Scientist: This site on a thermonuclease family protein from Alphaproteobacteria is mostly loops, with exposed hydrophobic side chains amid arginines and other charged residues. How does an antibody Fv cover the greasy parts while satisfying the charges?

The target sequence is: MTCIVDGDTFWLDGQKVRVADINTPEISRPRCALEKAKGDKATARMMQLLNQGPFELARNGRDEDRHGRKLRIVMRGGQSLGDTLIQEGLAEPWIGRRKNWC

The starting design is: VH: QVQLQQSGPGLVKPSGTLSLTCAVSGASDDDEYAWSWVRQSPGRGLEWIGGINFYEMTIYSPSLKSRVTMSVDQPKNQFSLHLTSVTAADTAVYYCARAEGDNEYWGQGTLVTVSS VL: DIQLTQSPSSLSVSVGDRVTITCRASQAIYYLLAWYQQKPGKAPKLLLYAADSLASGVPSRFSGSGSGTDFTLTISSLQPEDFATYYCQHYRKGFFFGGGTKVEIK

Predicted complex (target, then binder):
């Protein structure tokens, strides 16, 4: 059972998964209306991608963060779904920089 | 004040292993960061070697991937580089860097010479 | 690998001049471009990331533009402390720097 939380977080079979290769704009505590709008689009798009078919979860780094979320890269056919969001302007790589979505 | 301090030997023999460490002091408790190693040869531009994000997800430069490892020792606030099978082409000034949101901090640089 | 080509390789300019430096990627990097400043004997300093976002503490005379493959760094009115070498860097898949643009006093 897959339930979306936001563009980089979802539930899979009772486990909360953080998509570790990306950040998406915030929807819970956005800095501005534009960030909220972009985050909502990223959320909808990730849900759509997850529902398109089977996917695999890959590890690179820690298994869990300090909040107990599983840290995974979501793969399909050797390609990251997170990278699809980056290409569409709905996410950024997780490199310690935080884009101003406003 | 966030400060990065580099340490490690400045002379390495050919075919040996280059090992450097970067320690951070004064870092924020917010702790969402990413580490990188970057090098610069005399007269050349900058070359990114690799990095580790807060989730310890690693990405290495494709040209160096087979010879490089990086690690973080979070209790010691340390970030390390190991580059194996070095040659004269690996002679460079090596920098560590730490990105935290819209801030990026750099170490002082370490000249590493690969010579017999 | 995605190559970055900077133009020009050097500039001779005066205080107060408007300076424009370009960076072209060999493949699409979307907005995933940063600009750095480096002075002799010093570590690089991040100026801009995500094409047009100013890093903390960077003066507003620095600005960036572009998306896809063509990017520009602009200094609206050059100050004495801006004489340096400037590098672009993409972070699309991996990280690569351009060859640098040296900005010198005329």
């Amino acid at each position: 059972m897959t339930c979306i939380v936001d563009g980089d977080t979802f539930w899979l079979d009772g486990q909360k998964v953080r998509v570790a290769d990306i950040n998406t704009p915030e929807i819970s505590r956005p800095r501005c209306a534009l960030e909220k709008a972009k985050g909502d689009k990223a959320t909808a798009r990730m849900m759509q991608l997850l529902n398109q078919g089977p996917f695999e979860l890959a590890r690179n780094g820690r298994d869990e963060d300090r909040h107990g979320r599983k840290l995974r890269i979501v793969m399909r056919g050797g390609q990251s779904l997170g990278d699809t969001l980056i290409q569409e302007g709905l996410a950024e790589p997780w490199i310690g920089r935080r884009k101003n979505w406003c | 004040q966030v400060q990065l301090q580099q340490s490690g030997p400045g002379l390495v023999k050919p075919s040996g292993t280059l090992s450097l460490t970067c320690a951070v002091s004064g870092a924020s408790d917010d702790d969402e960061y990413a580490w990188s190693w970057v090098r610069q040869s005399p007269g050349r531009g900058l070359e990114w070697i690799g990095g580790i994000n807060f989730y310890e997800m690693t990405i290495y430069s494709p040209s160096l991937k087979s010879r490089v490892t990086m690690s973080v020792d979070q209790p010691k606030n340390q970030f390390s580089l190991h580059l194996t099978s070095v040659t004269a082409a690996d002679t460079a000034v090596y920098y560590c860097a730490r990105a935290e949101g819209d801030n990026e901090y750099w170490g002082q640089g370490t000249l590493v010479t690969v010579s017999s | 690998d995605i190559q970055l080509t900077q133009s020009p390789s050097s500039l001779s300019v005066s205080v107060g001049d408007r300076v424009t430096i370009t960076c072209r990627a060999s493949q699409a990097i979307y907005y995933l471009l940063a600009w750095y400043q480096q002075k002799p004997g010093k570590a690089p300093k991040l100026l801009l990331y995500a094409a047009d976002s100013l890093a903390s503490g960077v003066p507003s005379r620095f600005s960036g533009s572009g998306s896809g493959t063509d990017f520009t760094l602009t200094i609206s009115s050059l100050q004495p402390e801006d004489f340096a070498t400037y590098y672009c860097q993409h972070y699309r898949k991996g990280f690569f720097f351009g060859g640098g643009t040296k900005v010198e006093i005329k």

Colleague: Every structure and binding effect here is a computed prediction, not an experimental finding. Numbering runs sequentially along each chain. Antibody residues are called heavy-chain or light-chain, and all others are the target's.

Scientist: The starting design is our current lead. Light-chain Y91 in CDR-L3 rests against I95 and R97. True or false: Y91->N is predicted to favor binding.

Colleague: False; it is predicted to disfavor binding. Asparagine only grazes P93 and I95, and light-chain Q89 loses its hydrogen bond to R97. A small amide probably cannot cover the surface that the ring does.

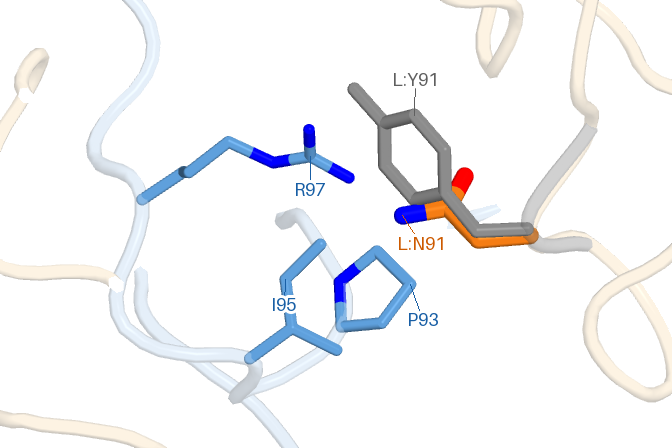
Light-chain Y91->N near P93, I95 and R97, with the old side chain gray, the new one orange and target residues blue. Here and below, any dashes link polar atoms that lie close in one sampled model; a bond that most other predictions lack is treated as absent in the text.

Scientist: Heavy-chain F54 in CDR-H2 lies against W94. Would F54->L be expected to raise or lower binding?

Colleague: Neither; it would likely leave predicted binding unchanged. Leucine also reaches W94, so an aromatic ring seems unnecessary here.

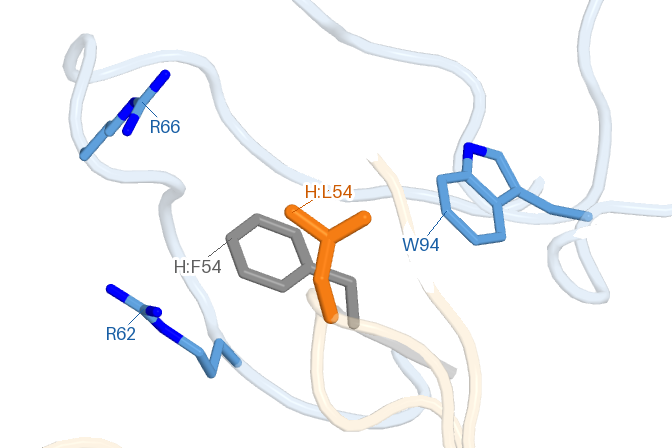
Heavy-chain F54->L with the target's R62, R66 and W94.

Scientist: Its neighbor, heavy-chain N53, touches W94 and hydrogen-bonds to its backbone. Summarise the consequence of N53->Q.

Colleague: Essentially unaltered binding is predicted. Glutamine keeps the contact but drops the hydrogen bond. Heavy-chain Y55 loses A20 and W94 while heavy-chain F54 picks up R18, A20 and L71, so the losses and gains may cancel.

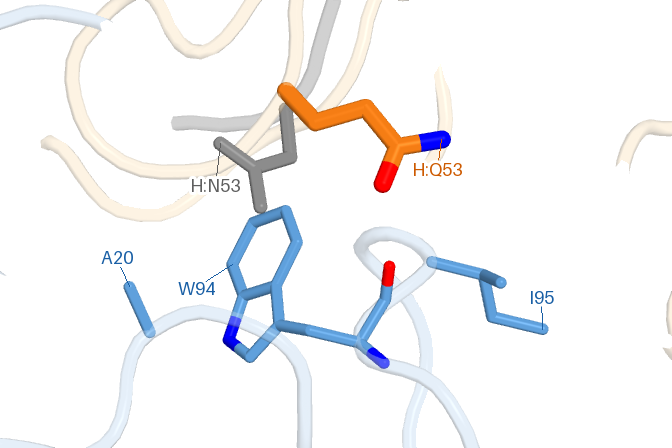
Heavy-chain N53->Q with the target's A20, W94 and I95.

Scientist: Light-chain A34 in CDR-L1 only brushes R97. True or false: A34->E is expected to favor binding.

Colleague: False; the prediction is weaker binding. Glutamate forms a salt bridge with R97, but light-chain Y36 and Q89 both lose their hydrogen bonds to it. That arginine already pairs with heavy-chain E104, so another acid may disturb more than it adds.

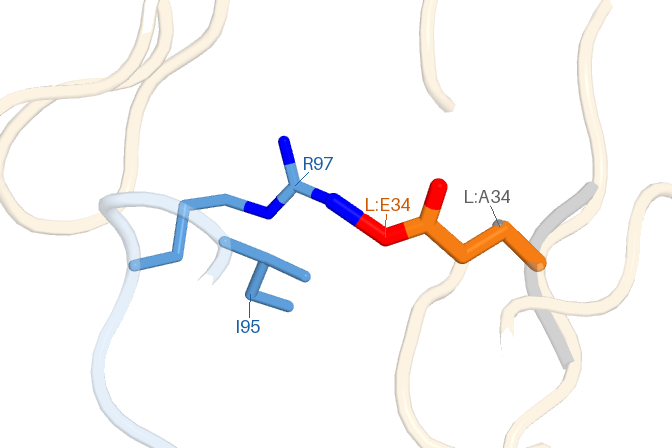
Light-chain A34->E with the target's I95 and R97.

Scientist: Heavy-chain Y55 in CDR-H2 hydrogen-bonds to R18 and R69, contacts A20, D65, L71 and W94, and bonds backbone to backbone with R62. Is Y55->L predicted to raise or lower binding?

Colleague: Lower it, most likely. Leucine keeps contact with R18, A20 and L71 but loses the rest, including the backbone bond to R62. Light-chain Q89 also releases R97. A less secure seating of CDR-H2 may be responsible.

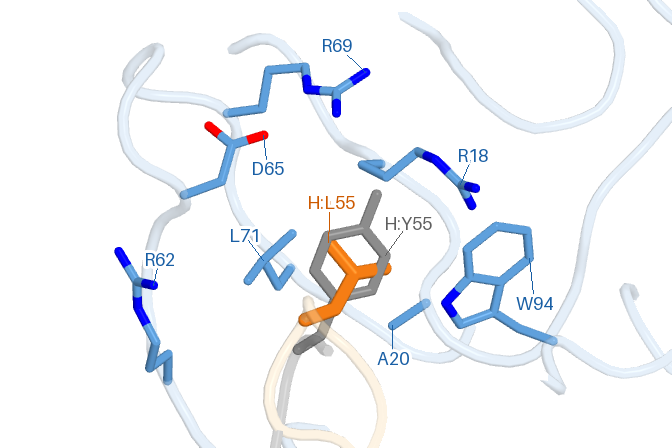
Heavy-chain Y55->L with the target's R18, A20, R62, L71 and W94.

Scientist: Light-chain Y30 in CDR-L1 leans on Q87, in a target helix. What is the consequence of Y30->Q?

Colleague: Enhanced binding is predicted, and this variant becomes the current lead. Glutamine still meets Q87, and light-chain R92 gains contact with I86. A flexible polar side chain may fit beside this helix more easily than a bulky ring.

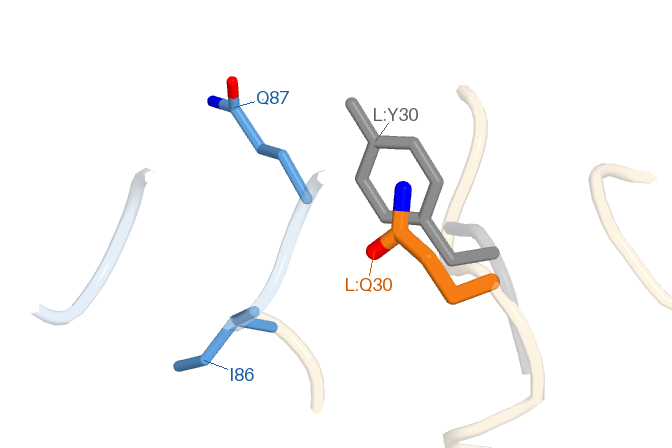
Light-chain Y30->Q with the target's I86 and Q87.

Scientist: In that lead, light-chain Y31 lies against K99. True or false: Y31->F is predicted to favor binding.

Colleague: True, according to the prediction, so the current lead now has light-chain Q30 and F31. Phenylalanine contacts G89, E92 and W101 as well as K99. Without a hydroxyl to accommodate, the ring probably settles more closely into this patch. The gain comes even though light-chain Q89 and Y91 lose their hold on R97.

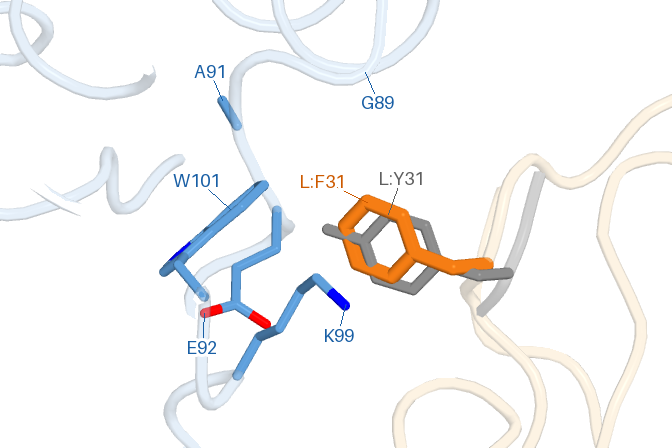
Light-chain Y31->F with the target's G89, E92, K99 and W101.

Scientist: Heavy-chain D30 in CDR-H1 forms a salt bridge with R66. Would D30->E be expected to raise or lower binding?

Colleague: Neither; predicted binding stays about the same. Glutamate keeps the bridge, suggesting that the arginine can adjust to either length of acid.

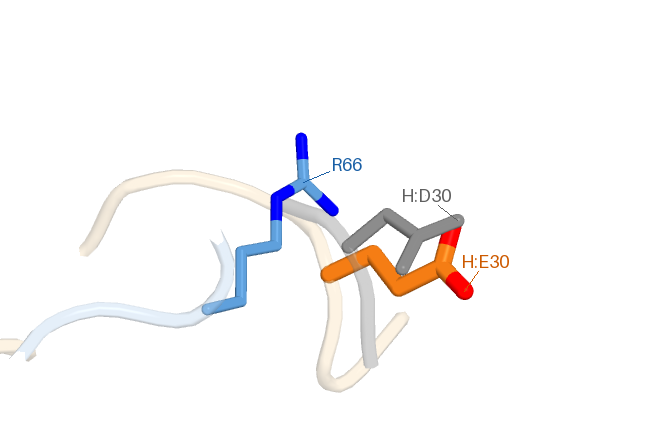
Heavy-chain D30->E with the target's R66.

Scientist: Heavy-chain G101 in CDR-H3 makes a backbone hydrogen bond with the backbone of G96. Sum up G101->A.

Colleague: Binding is predicted to be much the same. Alanine preserves that bond, although heavy-chain A99 loses contact with G96. The loop apparently has room for a methyl group but gains nothing from it.

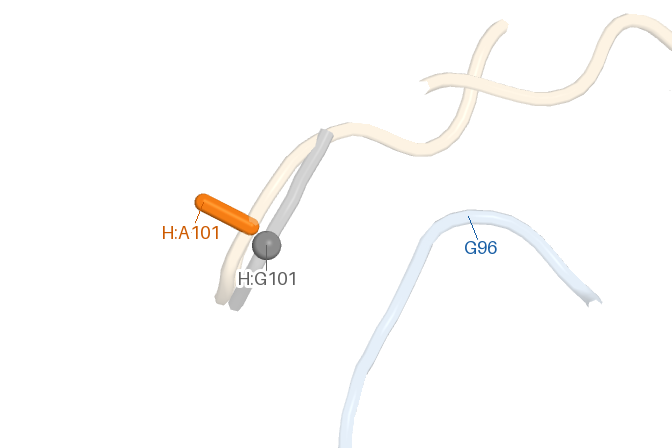
Heavy-chain G101->A with the target's G96.

Scientist: Light-chain Q30 touches Q87, light-chain Y49 in the framework lies along R97, and light-chain Y91 meets I95. True or false: Q30->S, Y49->D and Y91->H together are predicted to favor binding.

Colleague: False; they are expected to disfavor it. Serine only skims I86 and G89, aspartate makes a salt bridge with R97, and histidine stays on I95. Heavy-chain F54 also loses W94, and heavy-chain Y55 its packing against R18. The new charge pair may not repay the lost packing, but no single change can be blamed.

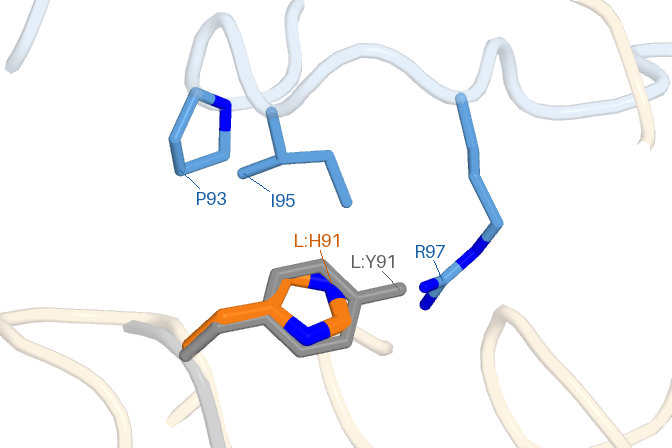
Light-chain Y91->H with the target's P93, I95 and R97.

Scientist: Heavy-chain Y33 in CDR-H1 lightly touches W94 and G96, light-chain F31 sits among G89, E92, K99 and W101, and light-chain Y91 meets I95. Would heavy-chain Y33->Q with light-chain F31->M and Y91->W be expected to raise or lower binding?

Colleague: They are predicted to lower it by a large margin. Glutamine remains peripheral and tryptophan reaches both I95 and R97, but methionine keeps only a faint contact with K99. Vacating the patch by W101 is a plausible cause, though the changes are not separated.

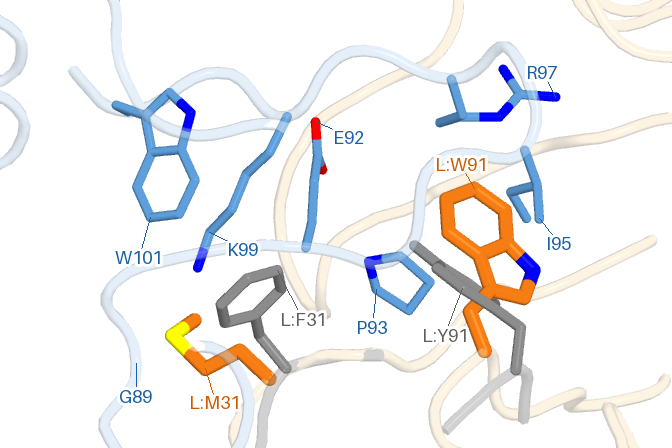
Light-chain F31->M and Y91->W with the target's E92, I95, R97, K99 and W101.

Scientist: In the current lead, heavy-chain Y55 contacts R18, A20, L71 and W94 and has its backbone bond to R62. Summarise the consequence of Y55->E.

Colleague: Roughly unaltered binding is predicted. Glutamate keeps only the L71 contact and the backbone bond, and it sits near the like charge of D65. The contacts do not fully explain this tolerance. The R62 bond, which leucine loses, may matter more than the ring, although leucine is compared with an earlier lead.

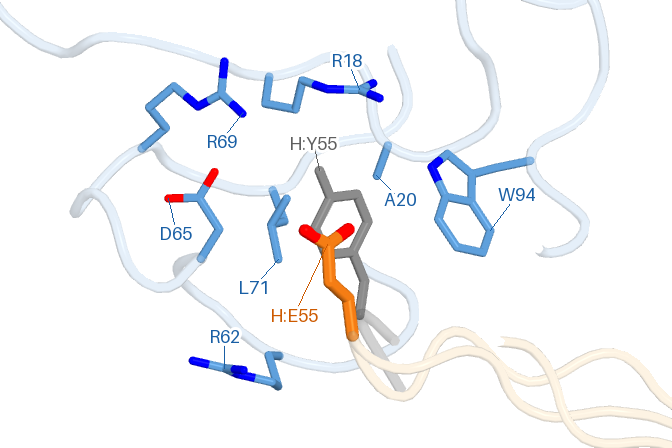
Heavy-chain Y55->E with the target's R18, R62, D65, L71 and W94.

Scientist: Take light-chain F31 alone, with its contacts to G89, E92, K99 and W101. True or false: F31->L is expected to favor binding.

Colleague: False; weaker binding is predicted. Leucine scarcely reaches K99 and loses the others, while heavy-chain M57 slips off I73. As methionine also withdraws, the patch seems to need the reach and flat face of a ring, beyond mere hydrophobicity.

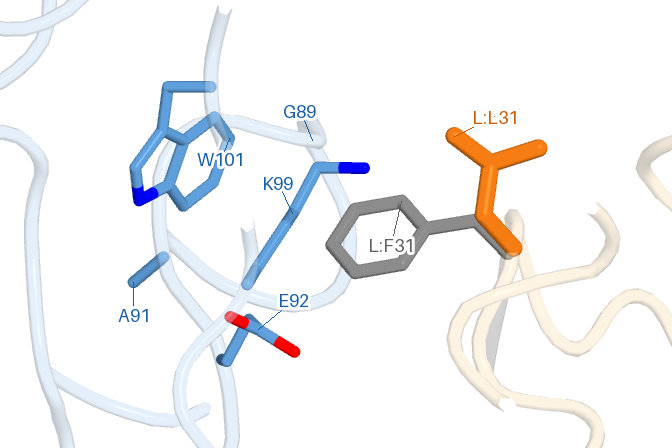
Light-chain F31->L with the target's G89, E92, K99 and W101.

Scientist: Light-chain A50 in CDR-L2 also sits against K99. Is A50->Q predicted to raise or lower binding?

Colleague: Lower it, most likely. Glutamine keeps the K99 contact and adds a hydrogen bond to E92, so the contacts do not explain the decline. Crowding, or the cost of stripping water from an amide, could contribute.

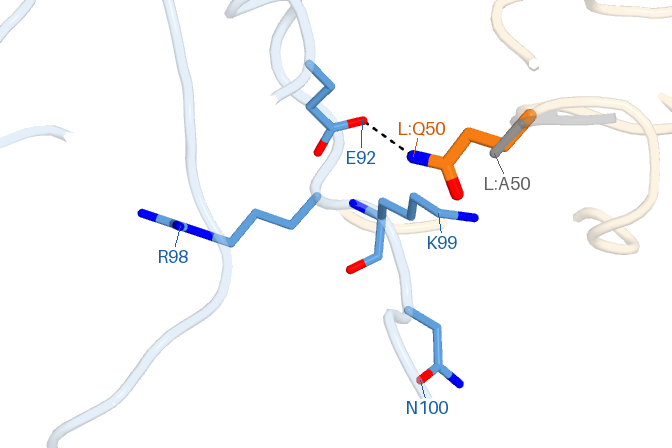
Light-chain A50->Q with the target's E92, R98, K99 and N100.

Scientist: Return to heavy-chain Y55, against R18, A20, L71 and W94 and backbone-bonded to R62. What is the consequence of Y55->F?

Colleague: Predicted binding is about the same. Phenylalanine retains all those interactions, so the hydroxyl looks dispensable. Like glutamate, it keeps the R62 bond, which fits the idea that backbone placement matters here.

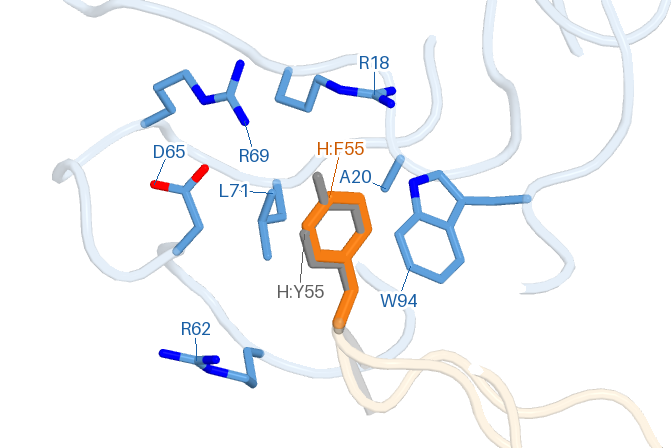
Heavy-chain Y55->F with the target's R18, A20, R62, L71 and W94.

Scientist: Heavy-chain D30 pairs with R66, heavy-chain E56 in CDR-H2 rests on R62, and light-chain A34 brushes R97. True or false: heavy-chain D30->I and E56->W with light-chain A34->F are expected to favor binding.

Colleague: False; the combination is predicted to disfavor it. Isoleucine has no lasting target contact, tryptophan lies against R62, and phenylalanine reaches I95. Removing acids beside arginines could be costly, as could the added bulk, but their shares are unknown.

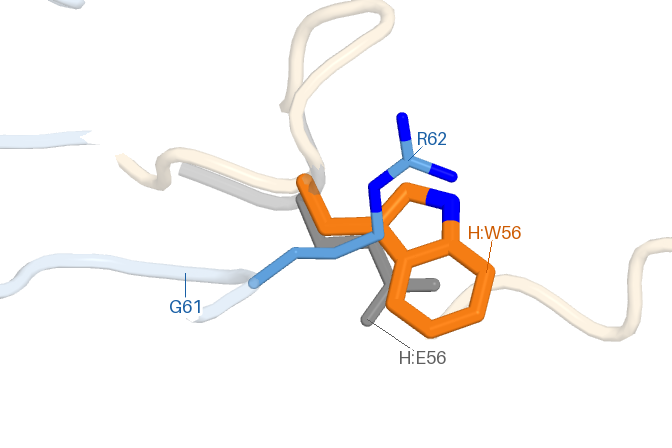
Heavy-chain E56->W with the target's G61 and R62.

Scientist: Heavy-chain Y33 grazes W94 and G96, heavy-chain N103 in CDR-H3 has no consistent target contact, and light-chain F95 in CDR-L3 meets I95. Would heavy-chain Y33->H and N103->S with light-chain F95->L be expected to raise or lower binding?

Colleague: Raise it, most likely, and all three enter the current lead. Their own contacts hardly differ, but new hydrogen bonds appear elsewhere: heavy-chain N53 to the A20 backbone, the heavy-chain G101 backbone to that of R98, and light-chain Q30 to the Q87 backbone. Smaller side chains may let the loops settle better, though none earns individual credit.

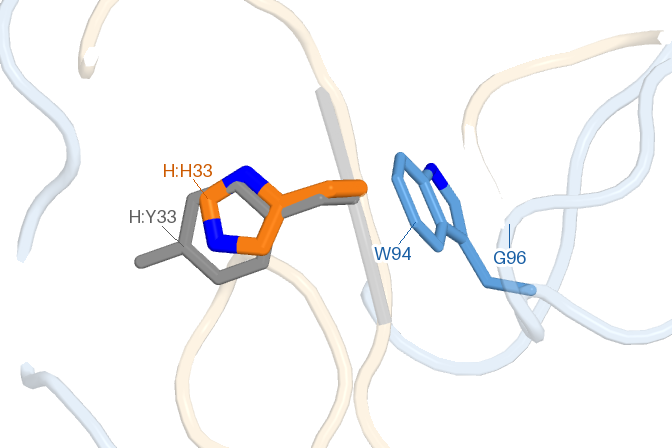
Heavy-chain Y33->H with the target's W94 and G96.

Scientist: Heavy-chain F54 still lies against W94. Summarise the consequence of F54->G.

Colleague: Little difference in binding is expected. Glycine gives up W94 but hydrogen-bonds to R62 through its backbone. Heavy-chain D31 gains salt bridges to R62 and R66, while heavy-chain D30 loses its bridge and heavy-chain N53 its bond to A20. The loops appear able to compensate for the missing ring.

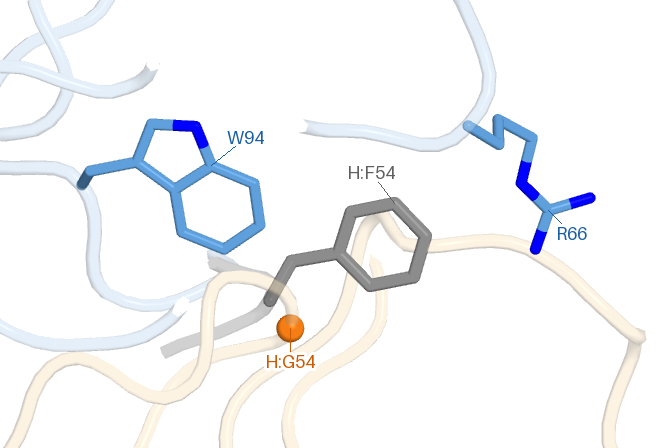
Heavy-chain F54->G with the target's R66 and W94.

Scientist: Which design comes out best overall?

Colleague: The one carrying light-chain Y30->Q, Y31->F and F95->L with heavy-chain Y33->H and N103->S. It is predicted to bind far better than the start, and its interface is modelled with confidence.

Its sequence is: VH: QVQLQQSGPGLVKPSGTLSLTCAVSGASDDDEHAWSWVRQSPGRGLEWIGGINFYEMTIYSPSLKSRVTMSVDQPKNQFSLHLTSVTAADTAVYYCARAEGDSEYWGQGTLVTVSS VL: DIQLTQSPSSLSVSVGDRVTITCRASQAIQFLLAWYQQKPGKAPKLLLYAADSLASGVPSRFSGSGSGTDFTLTISSLQPEDFATYYCQHYRKGLFFGGGTKVEIK

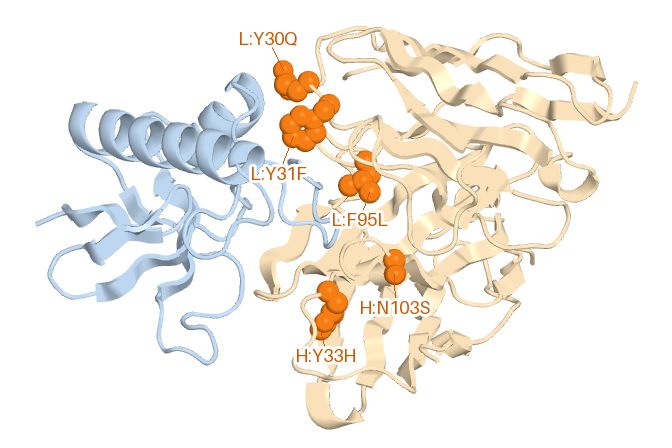
The final complex, with the target pale blue, the binder pale orange and side chains that differ from the start as orange spheres.

Scientist: So what does this target want from a binder?

Colleague: The predictions favor close coverage of the loop from E92 to W101. That means phenylalanine at light-chain 31, a large side chain such as tyrosine at light-chain 91 over I95, and small alanines at light-chain 34 and 50. Glutamine suits light-chain 30, beside Q87.

In the best model, R97 is held by light-chain Y36, Y49 and Q89 with heavy-chain E104. Heavy-chain D30 and E32 pair with R66 and R98, and light-chain R92 pairs with D83. CDR-H2 covers W94 and A20 and tolerates more variety: heavy-chain 54 accepts leucine or glycine, and heavy-chain 55 accepts phenylalanine or glutamate, both of which keep the backbone bond to R62.

The predictions argue against leucine at light-chain 31 or heavy-chain 55, asparagine at light-chain 91, and larger polar residues at light-chain 34 or 50, even when these offer a new salt bridge or hydrogen bond.